Client: My target is a polymerase nucleotidyl transferase domain-containing protein, or possibly one domain of it. The site spans helices, strands and loops, mixing aromatic and charged side chains.

The target sequence: MTSLVVRKDIDMVTTEQINEVVYRVVENYHPEKIILFGSYAYGIPTEESDLDLLIIKSSALPRHHRGAEVRKYLRGMKLAVDIVVYTNEEVQRWKGVRPAFITTVMEKGKVLYG

The starting minibinder, 73 residues long: VSIETLIDIMEEFKKYVEKVIGKKNMRLVYYIQQNLDDLYLELSKRPSELSEEEVRREFLRSIAKSVREYRSQ

Computed backbone of the complex, before any changes:
Amino acid sequence: MTSLVVRKDIDMVTTEQINEVVYRVVENYHPEKIILFGSYAYGIPTEESDLDLLIIKSSALPRHHRGAEVRKYLRGMKLAVDIVVYTNEEVQRWKGVRPAFITTVMEKGKVLYG
Amino acid sequence: VSIETLIDIMEEFKKYVEKVIGKKNMRLVYYIQQNLDDLYLELSKRPSELSEEEVRREFLRSIAKSVREYRSQ
């Protein structure tokens, strides 16, 4: 029997942490959809990698300002999360536009909710 | 320029930004790329009014502005 001492020196985001993020966002923000993108969805994540989430939800704020509310619900989780919020109208506006950022995420991303 | 040329130039800048910045800060890369998309939508309203040189200048200005905005957040 090979005895291996496993060091806990990698702070990769776990499935349990992803599930907790989804739970908090759903229960507090009430999004239409949550999509995982970036290295955790279709790359090779490292301990420096952010958890990249696209959230579909209506909002009157400019796009780059929407993530602040979502980040409030994730306080205390000790992980770096990159939040991008698009409205459903914005997703539809970009439909068929290659190579738009949102089109790439919708095509390659992993749906976590919705 | 044609719509196809506008798209081709935008893709060139997106790839360049990812190549230069992506090893260190993919969050900034995504921020820049989203702003380039927004600029594309604006420029695509009257693309024939713009030369290739003017399009490149506008995308470069957007990248520089995005970097400044990102650092001040």

How do they fit together?

Consultant: All structures and outcomes here are computational estimates, and none has been measured. Binder helix 1 lies against target Pro99. Along helix 2, Arg27 pairs with target Asp82, Tyr30 meets target Phe37 and Phe101, and Gln34 and Asp38 engage target Arg63. Binder Asp37 hydrogen-bonds to the backbone of target Phe101.

Client: What happens with R27N + Y31S + Q33N?

Consultant: Predicted affinity rises, and this mutant becomes the running best. Binder Asn27 hydrogen-bonds to target Asp50, giving up the salt bridge to target Asp82 but also removing a positive charge near target Arg71. Binder Ser31 loses the tyrosine's contact with target His64, Asn33 has no steady partner, and Asp8 gains a salt bridge to target Arg98. No single replacement can take the credit.

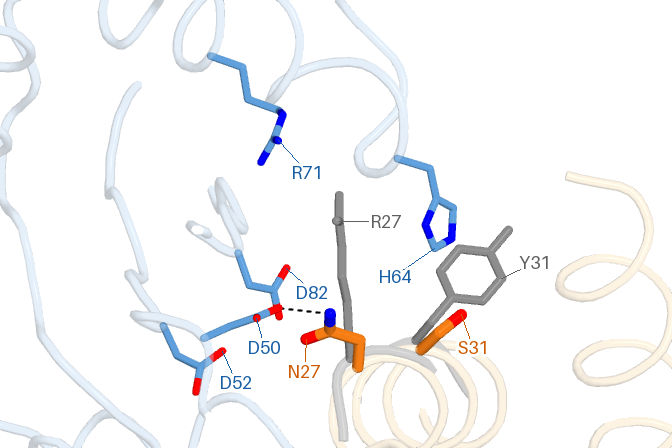
R27N + Y31S near target Asp50, His64, Arg71 and Asp82, with old side chains gray, new ones orange and target residues blue. Only one of the repeated predictions is pictured each time, with dashes for its possible hydrogen bonds; the description keeps to bonds found in a majority of the models.

Client: Building on that, what about M10I + D37S?

Consultant: It ranks far worse, with no reliable binding pose. Binder Met10 rests on target Pro99, while Asp37 sits against target Trp94 and Ala100 and bonds to the Phe101 backbone. Disturbing either could be responsible.

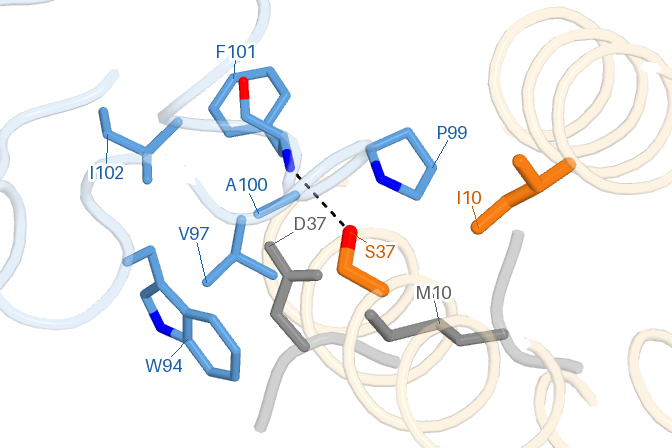
M10I + D37S with target Trp94, Pro99, Ala100 and Phe101.

Client: And I7E + N27R + D38Y?

Consultant: A predicted gain, so all three are carried forward. On helix 1, Glu7 keeps the contact with target Pro99 and adds a salt bridge to target Arg98. Binder Tyr38 trades a salt bridge for packing against target Arg63 and Trp94, both natural partners for an aromatic ring. Binder Arg27 returns to target Asp82, so the earlier asparagine appears dispensable.

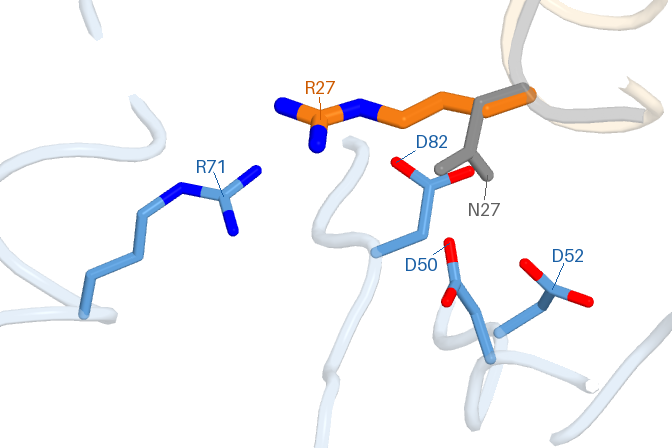
N27R with target Asp50, Asp52, Arg71 and Asp82.

Client: How does E7W + R27Q fare?

Consultant: Predicted affinity falls steeply, and the binder cannot be placed with confidence. The replacements remove the charges facing target Arg98 and Asp82, which suggests that charge pairing matters, although tryptophan's bulk may also interfere.

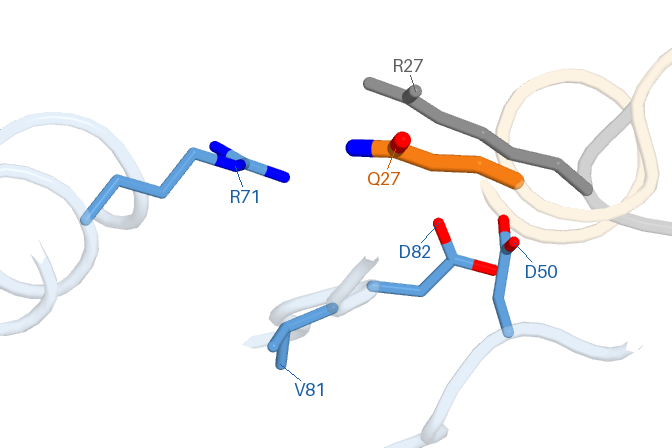
R27Q with target Asp50, Arg71, Val81 and Asp82.

Client: What about K14V + D37T + Y38D?

Consultant: It ranks about the same, so the running best stands. Binder Val14 and Thr37 lose hydrogen bonds to the target backbone at Pro99 and Phe101, respectively. Binder Asp38 replaces ring packing with salt bridges to target Arg63 and Arg93 and a hydrogen bond to target Trp94. Gains and losses may be cancelling.

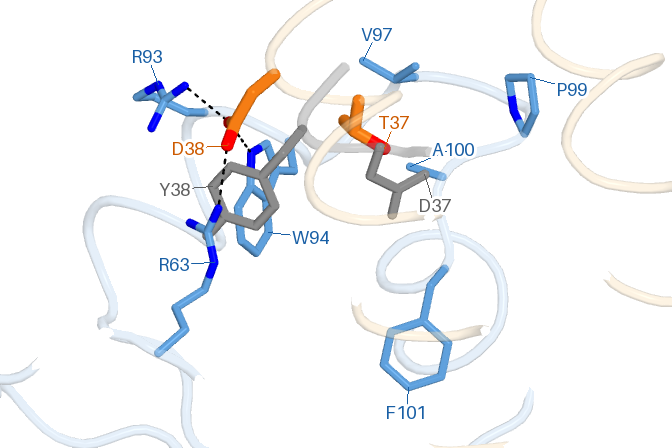
D37T + Y38D with target Arg63, Arg93, Trp94 and Phe101.

Client: And just D37T + Y38D?

Consultant: That gives a large predicted loss. Binder Asp38 forms the same salt bridges, and Thr37 again lacks the backbone bond. This mutant differs from the previous one only in keeping Lys14, so K14V appears helpful in this background. Valine's faint contact with target Pro99 does not explain why.

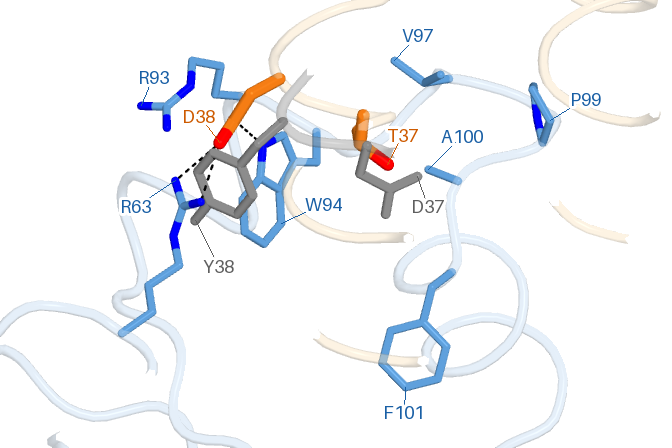
D37T + Y38D beside target Arg63, Arg93, Trp94 and Val97.

Client: What does E7H + D37I do?

Consultant: The predicted effect is strongly negative, and no dependable pose emerges. Histidine is mostly neutral, a poor substitute for glutamate opposite target Arg98, and an isoleucine side chain cannot hydrogen-bond to the target backbone at Phe101. Either could account for the result.

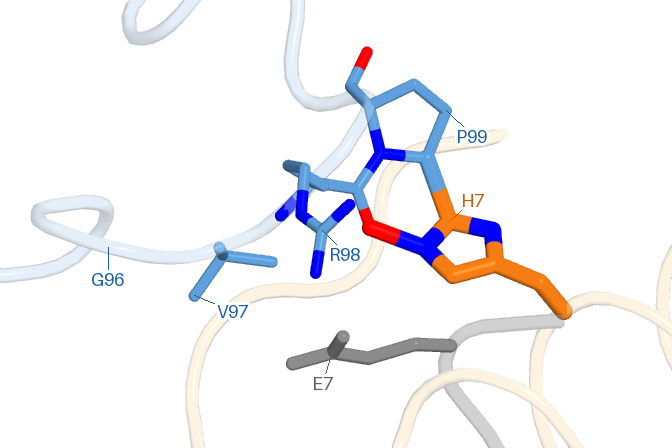
E7H with target Val97, Arg98 and Pro99.

Client: How about D8N + K14V + Y30R?

Consultant: It ranks far worse. Binder Asn8 reduces the salt bridge with target Arg98 to a hydrogen bond, and Val14 again gives up its backbone bond. Binder Arg30 still touches target Phe37 and Phe101 and adds salt bridges to target Asp52 and Asp82. New charge pairs evidently do not guarantee a better prediction.

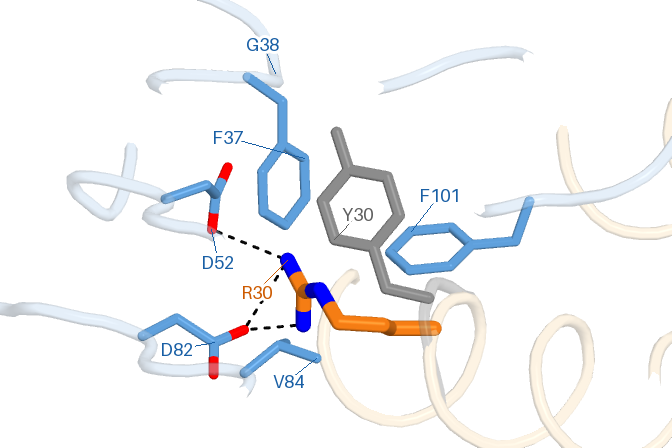
Y30R with target Phe37, Asp52, Asp82 and Phe101.

Client: What about K14V + V17A?

Consultant: Predicted affinity rises, making this the running best. On helix 1, Val14 only grazes target Pro99, where lysine bonds to the backbone, and position 17 has no steady target contact before or after. The additions are on helix 2: Asn33 meets target Phe101, and Asp37 gains a bond to the backbone of target Ile102. Smaller side chains may let the binder settle differently, though that is an inference.

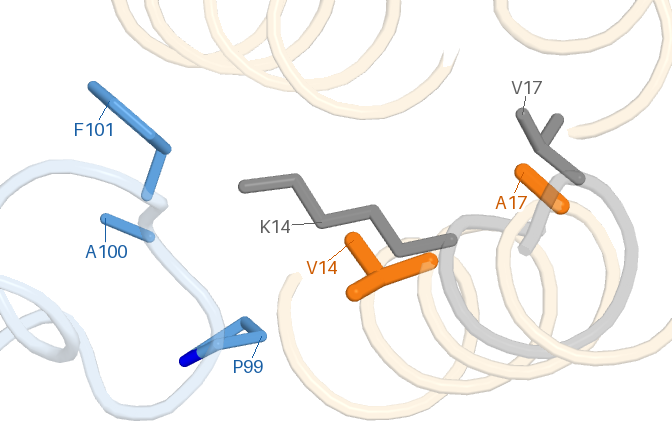
K14V + V17A with target Pro99, Ala100 and Phe101.

Client: From there, what does Y30R + Q34E give?

Consultant: A large predicted loss. Binder Arg30 pairs with target Asp82, but Glu34 lacks glutamine's hydrogen bond to target Arg63 and its packing against target Val84. Binder Asp37 also loses its bonds to target Trp94 and Ile102, so the disturbance seems to spread along the helix.

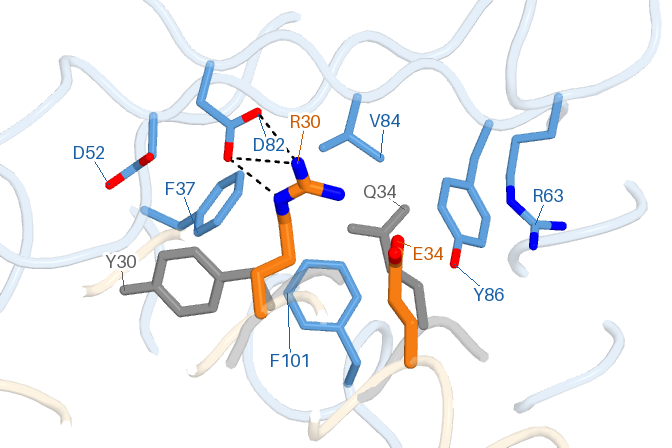
Y30R + Q34E with target Phe37, Arg63, Asp82 and Phe101.

Client: And Y30R + Q34E + L39A?

Consultant: This also ranks far worse than the running best. Binder Arg30 pairs with target Asp82 but leaves both phenylalanines, and Glu34 hardly reaches target Arg63. Binder position 39 has no steady target contact as leucine or alanine, and shortening it brings no rescue.

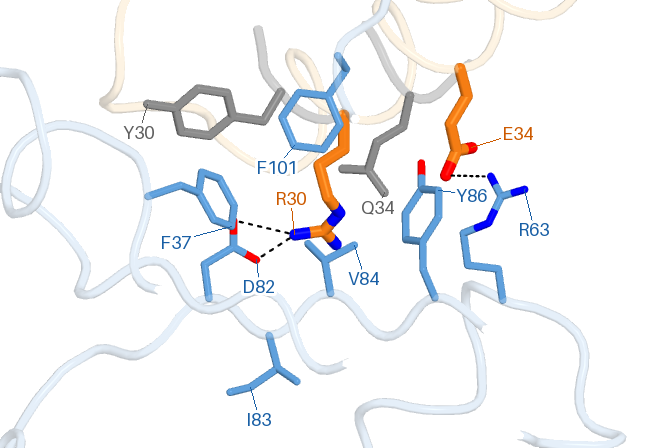
Y30R + Q34E beside target Arg63, Asp82, Val84 and Phe101.

Client: How does D8N + S31Y + D37T do?

Consultant: Predicted affinity falls sharply. Binder Asn8 gives up the charge pairing with target Arg98, and Tyr31 finds no lasting partner. Binder Thr37 stays against target Trp94 and Ala100 but loses the backbone bonds to target Phe101 and Ile102, which probably suit a carboxylate better than a short hydroxyl side chain.

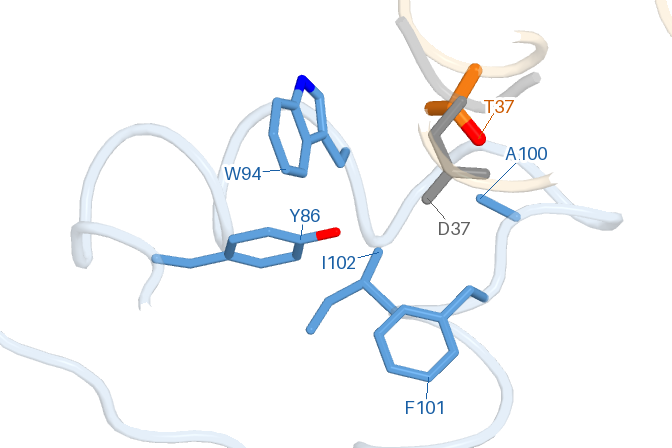
D37T with target Trp94, Ala100, Phe101 and Ile102.

Client: What about Y30R + D37T + L39A?

Consultant: The predicted effect is negative. Binder Arg30 gains the salt bridge to target Asp82, but Thr37 lacks aspartate's hydrogen bonds, and Gln34 slips off target Val84 and Phe101. Binder Ala39 stays out of contact. The contacts do not explain why this loss is milder than in the earlier Y30R mutants.

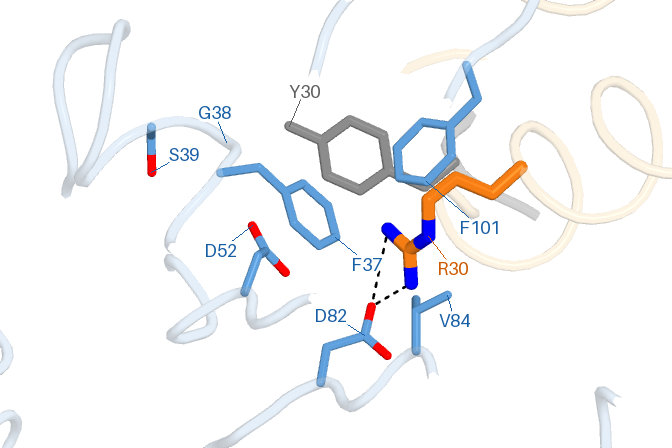
Y30R with target Phe37, Asp82, Val84 and Phe101.

Client: And S31Y + Q34E?

Consultant: It ranks worse, despite attractive new contacts. Binder Tyr31 reaches target His64, which serine does not, and Glu34 forms a salt bridge with target Arg63 and a hydrogen bond with target Tyr86. Binder Asn35 loses its own bond to that arginine, and burying a charge may be costly, but the cause is unclear.

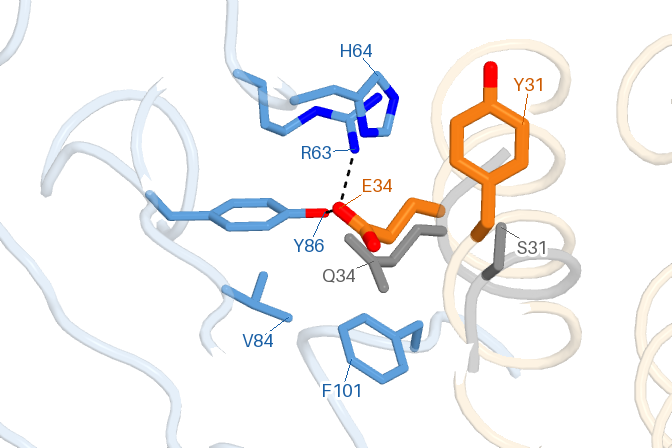
S31Y + Q34E with target Arg63, His64 and Tyr86.

Client: What happens with D37T + R71L?

Consultant: Predicted affinity falls a long way. Binder position 71, on helix 3, makes no steady target contact in either form. Suspicion therefore rests on Thr37, which again loses the backbone bonds, while binder Gln34 loses its bond to target Arg63. An effect of Leu71 on the binder's fold cannot be excluded.

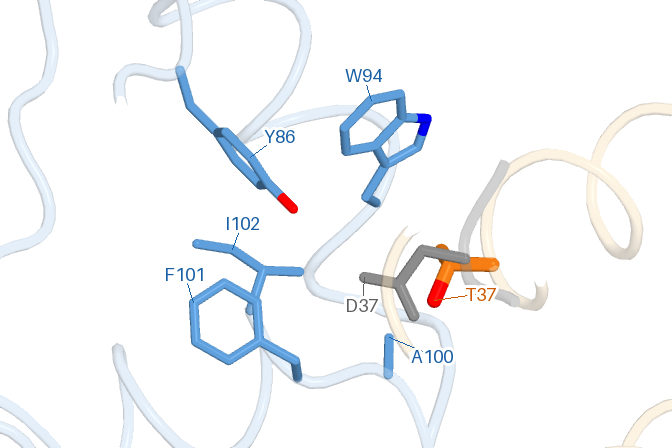
D37T beside target Tyr86, Trp94, Phe101 and Ile102.

Client: How about D8N + Y30R + Y38D?

Consultant: The predicted loss is large. Binder Arg30 and Asp38 form salt bridges with target Asp82 and Arg63, respectively, but the Tyr38 packing against target Trp94 disappears, as does the Asp8 salt bridge to target Arg98. The added charges apparently cannot repay what is removed.

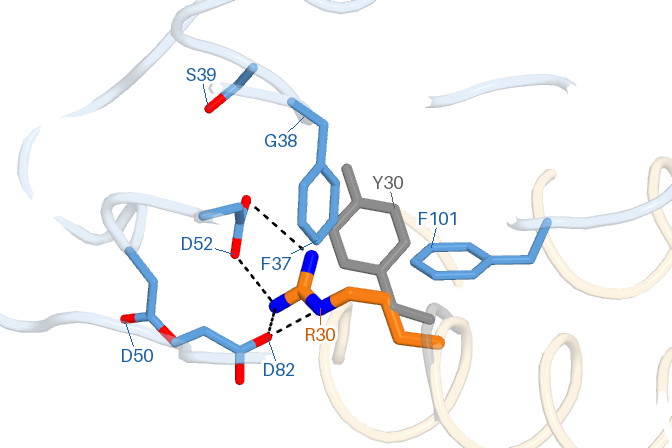
Y30R with target Phe37, Asp50, Asp82 and Phe101.

Client: What does D8I + Y30L + Y40V do?

Consultant: It ranks far worse and has no trustworthy pose. The binder loses an acid facing target Arg98, a ring against target Phe37 and Phe101, and another ring against target Val97. Hydrophobic character alone seems insufficient, though the three effects cannot be separated.

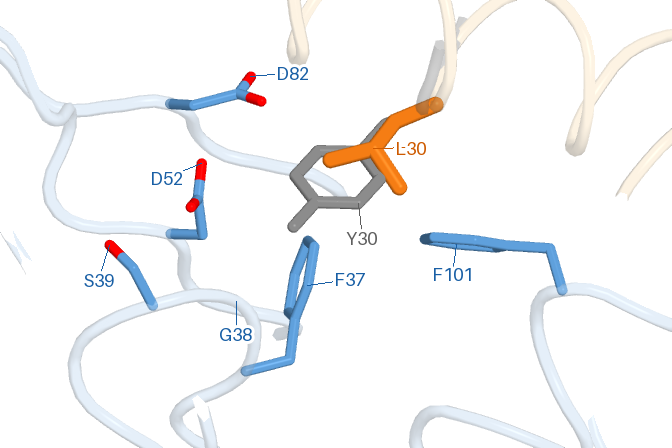
Y30L, laid onto the earlier design's pose, with target Phe37, Asp52 and Phe101.

Client: And Y30W + D37E + Y40W?

Consultant: The predicted effect is strongly negative, with no convincing placement of the binder. Each replacement keeps the general chemistry but adds size. The tryptophans may crowd target Phe37 and Val97, where the tyrosines rest, and glutamate may be too long to reproduce aspartate's backbone bonds.

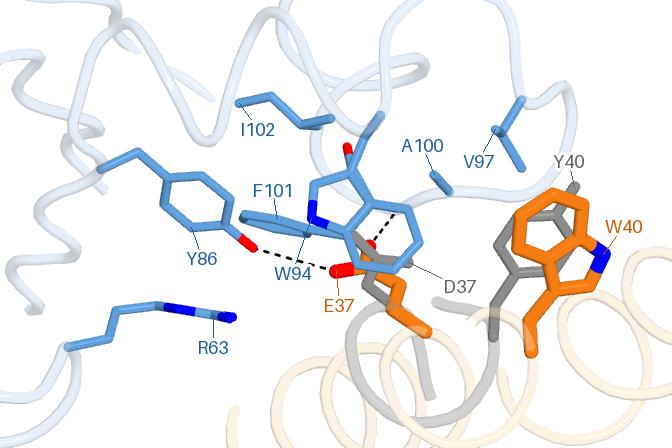
D37E + Y40W with target Trp94, Val97, Phe101 and Ile102.

Client: Which design comes out best overall?

Consultant: The one reached with K14V + V17A, which ranks far better than the start and has a confidently predicted interface. Altogether it carries I7E + K14V + V17A + Y31S + Q33N + D38Y.

Its sequence: VSIETLEDIMEEFVKYAEKVIGKKNMRLVYSINQNLDYLYLELSKRPSELSEEEVRREFLRSIAKSVREYRSQ

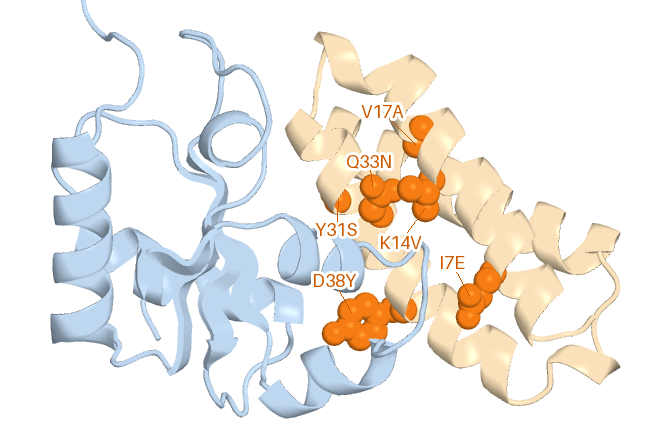
The whole final complex, with the target pale blue, the binder pale orange and side chains that differ from the start as orange spheres.

Client: So what does this target want from a binder?

Consultant: On helix 1, the predictions favor acids at positions 7, 8 and 11 around target Arg98, with Met10 against target Pro99. They also favor the smaller pair Val14 and Ala17, probably for indirect reasons.

On helix 2, they favor Asp37, whose short carboxylate bonds to the target backbone at Phe101 and Ile102. Aromatic rings flank it: binder Tyr30 against target Phe37 and Phe101, and binder Tyr38 against target Arg63 and Trp94. The binder's neutral amides Gln34 and Asn35 bond to target Arg63, and its Arg27 pairs with target Asp50 and Asp82. Binder Tyr40 covers target Val97, and Leu41 covers target Arg93 and Trp94.

The predictions argue against replacing binder Asp37 or Tyr30, putting glutamate at position 34, or neutralizing the acids on helix 1. Those lessons come from combined replacements, so individual contributions remain uncertain. In general, they favor preserving backbone hydrogen bonds and aromatic packing over trading them for extra salt bridges.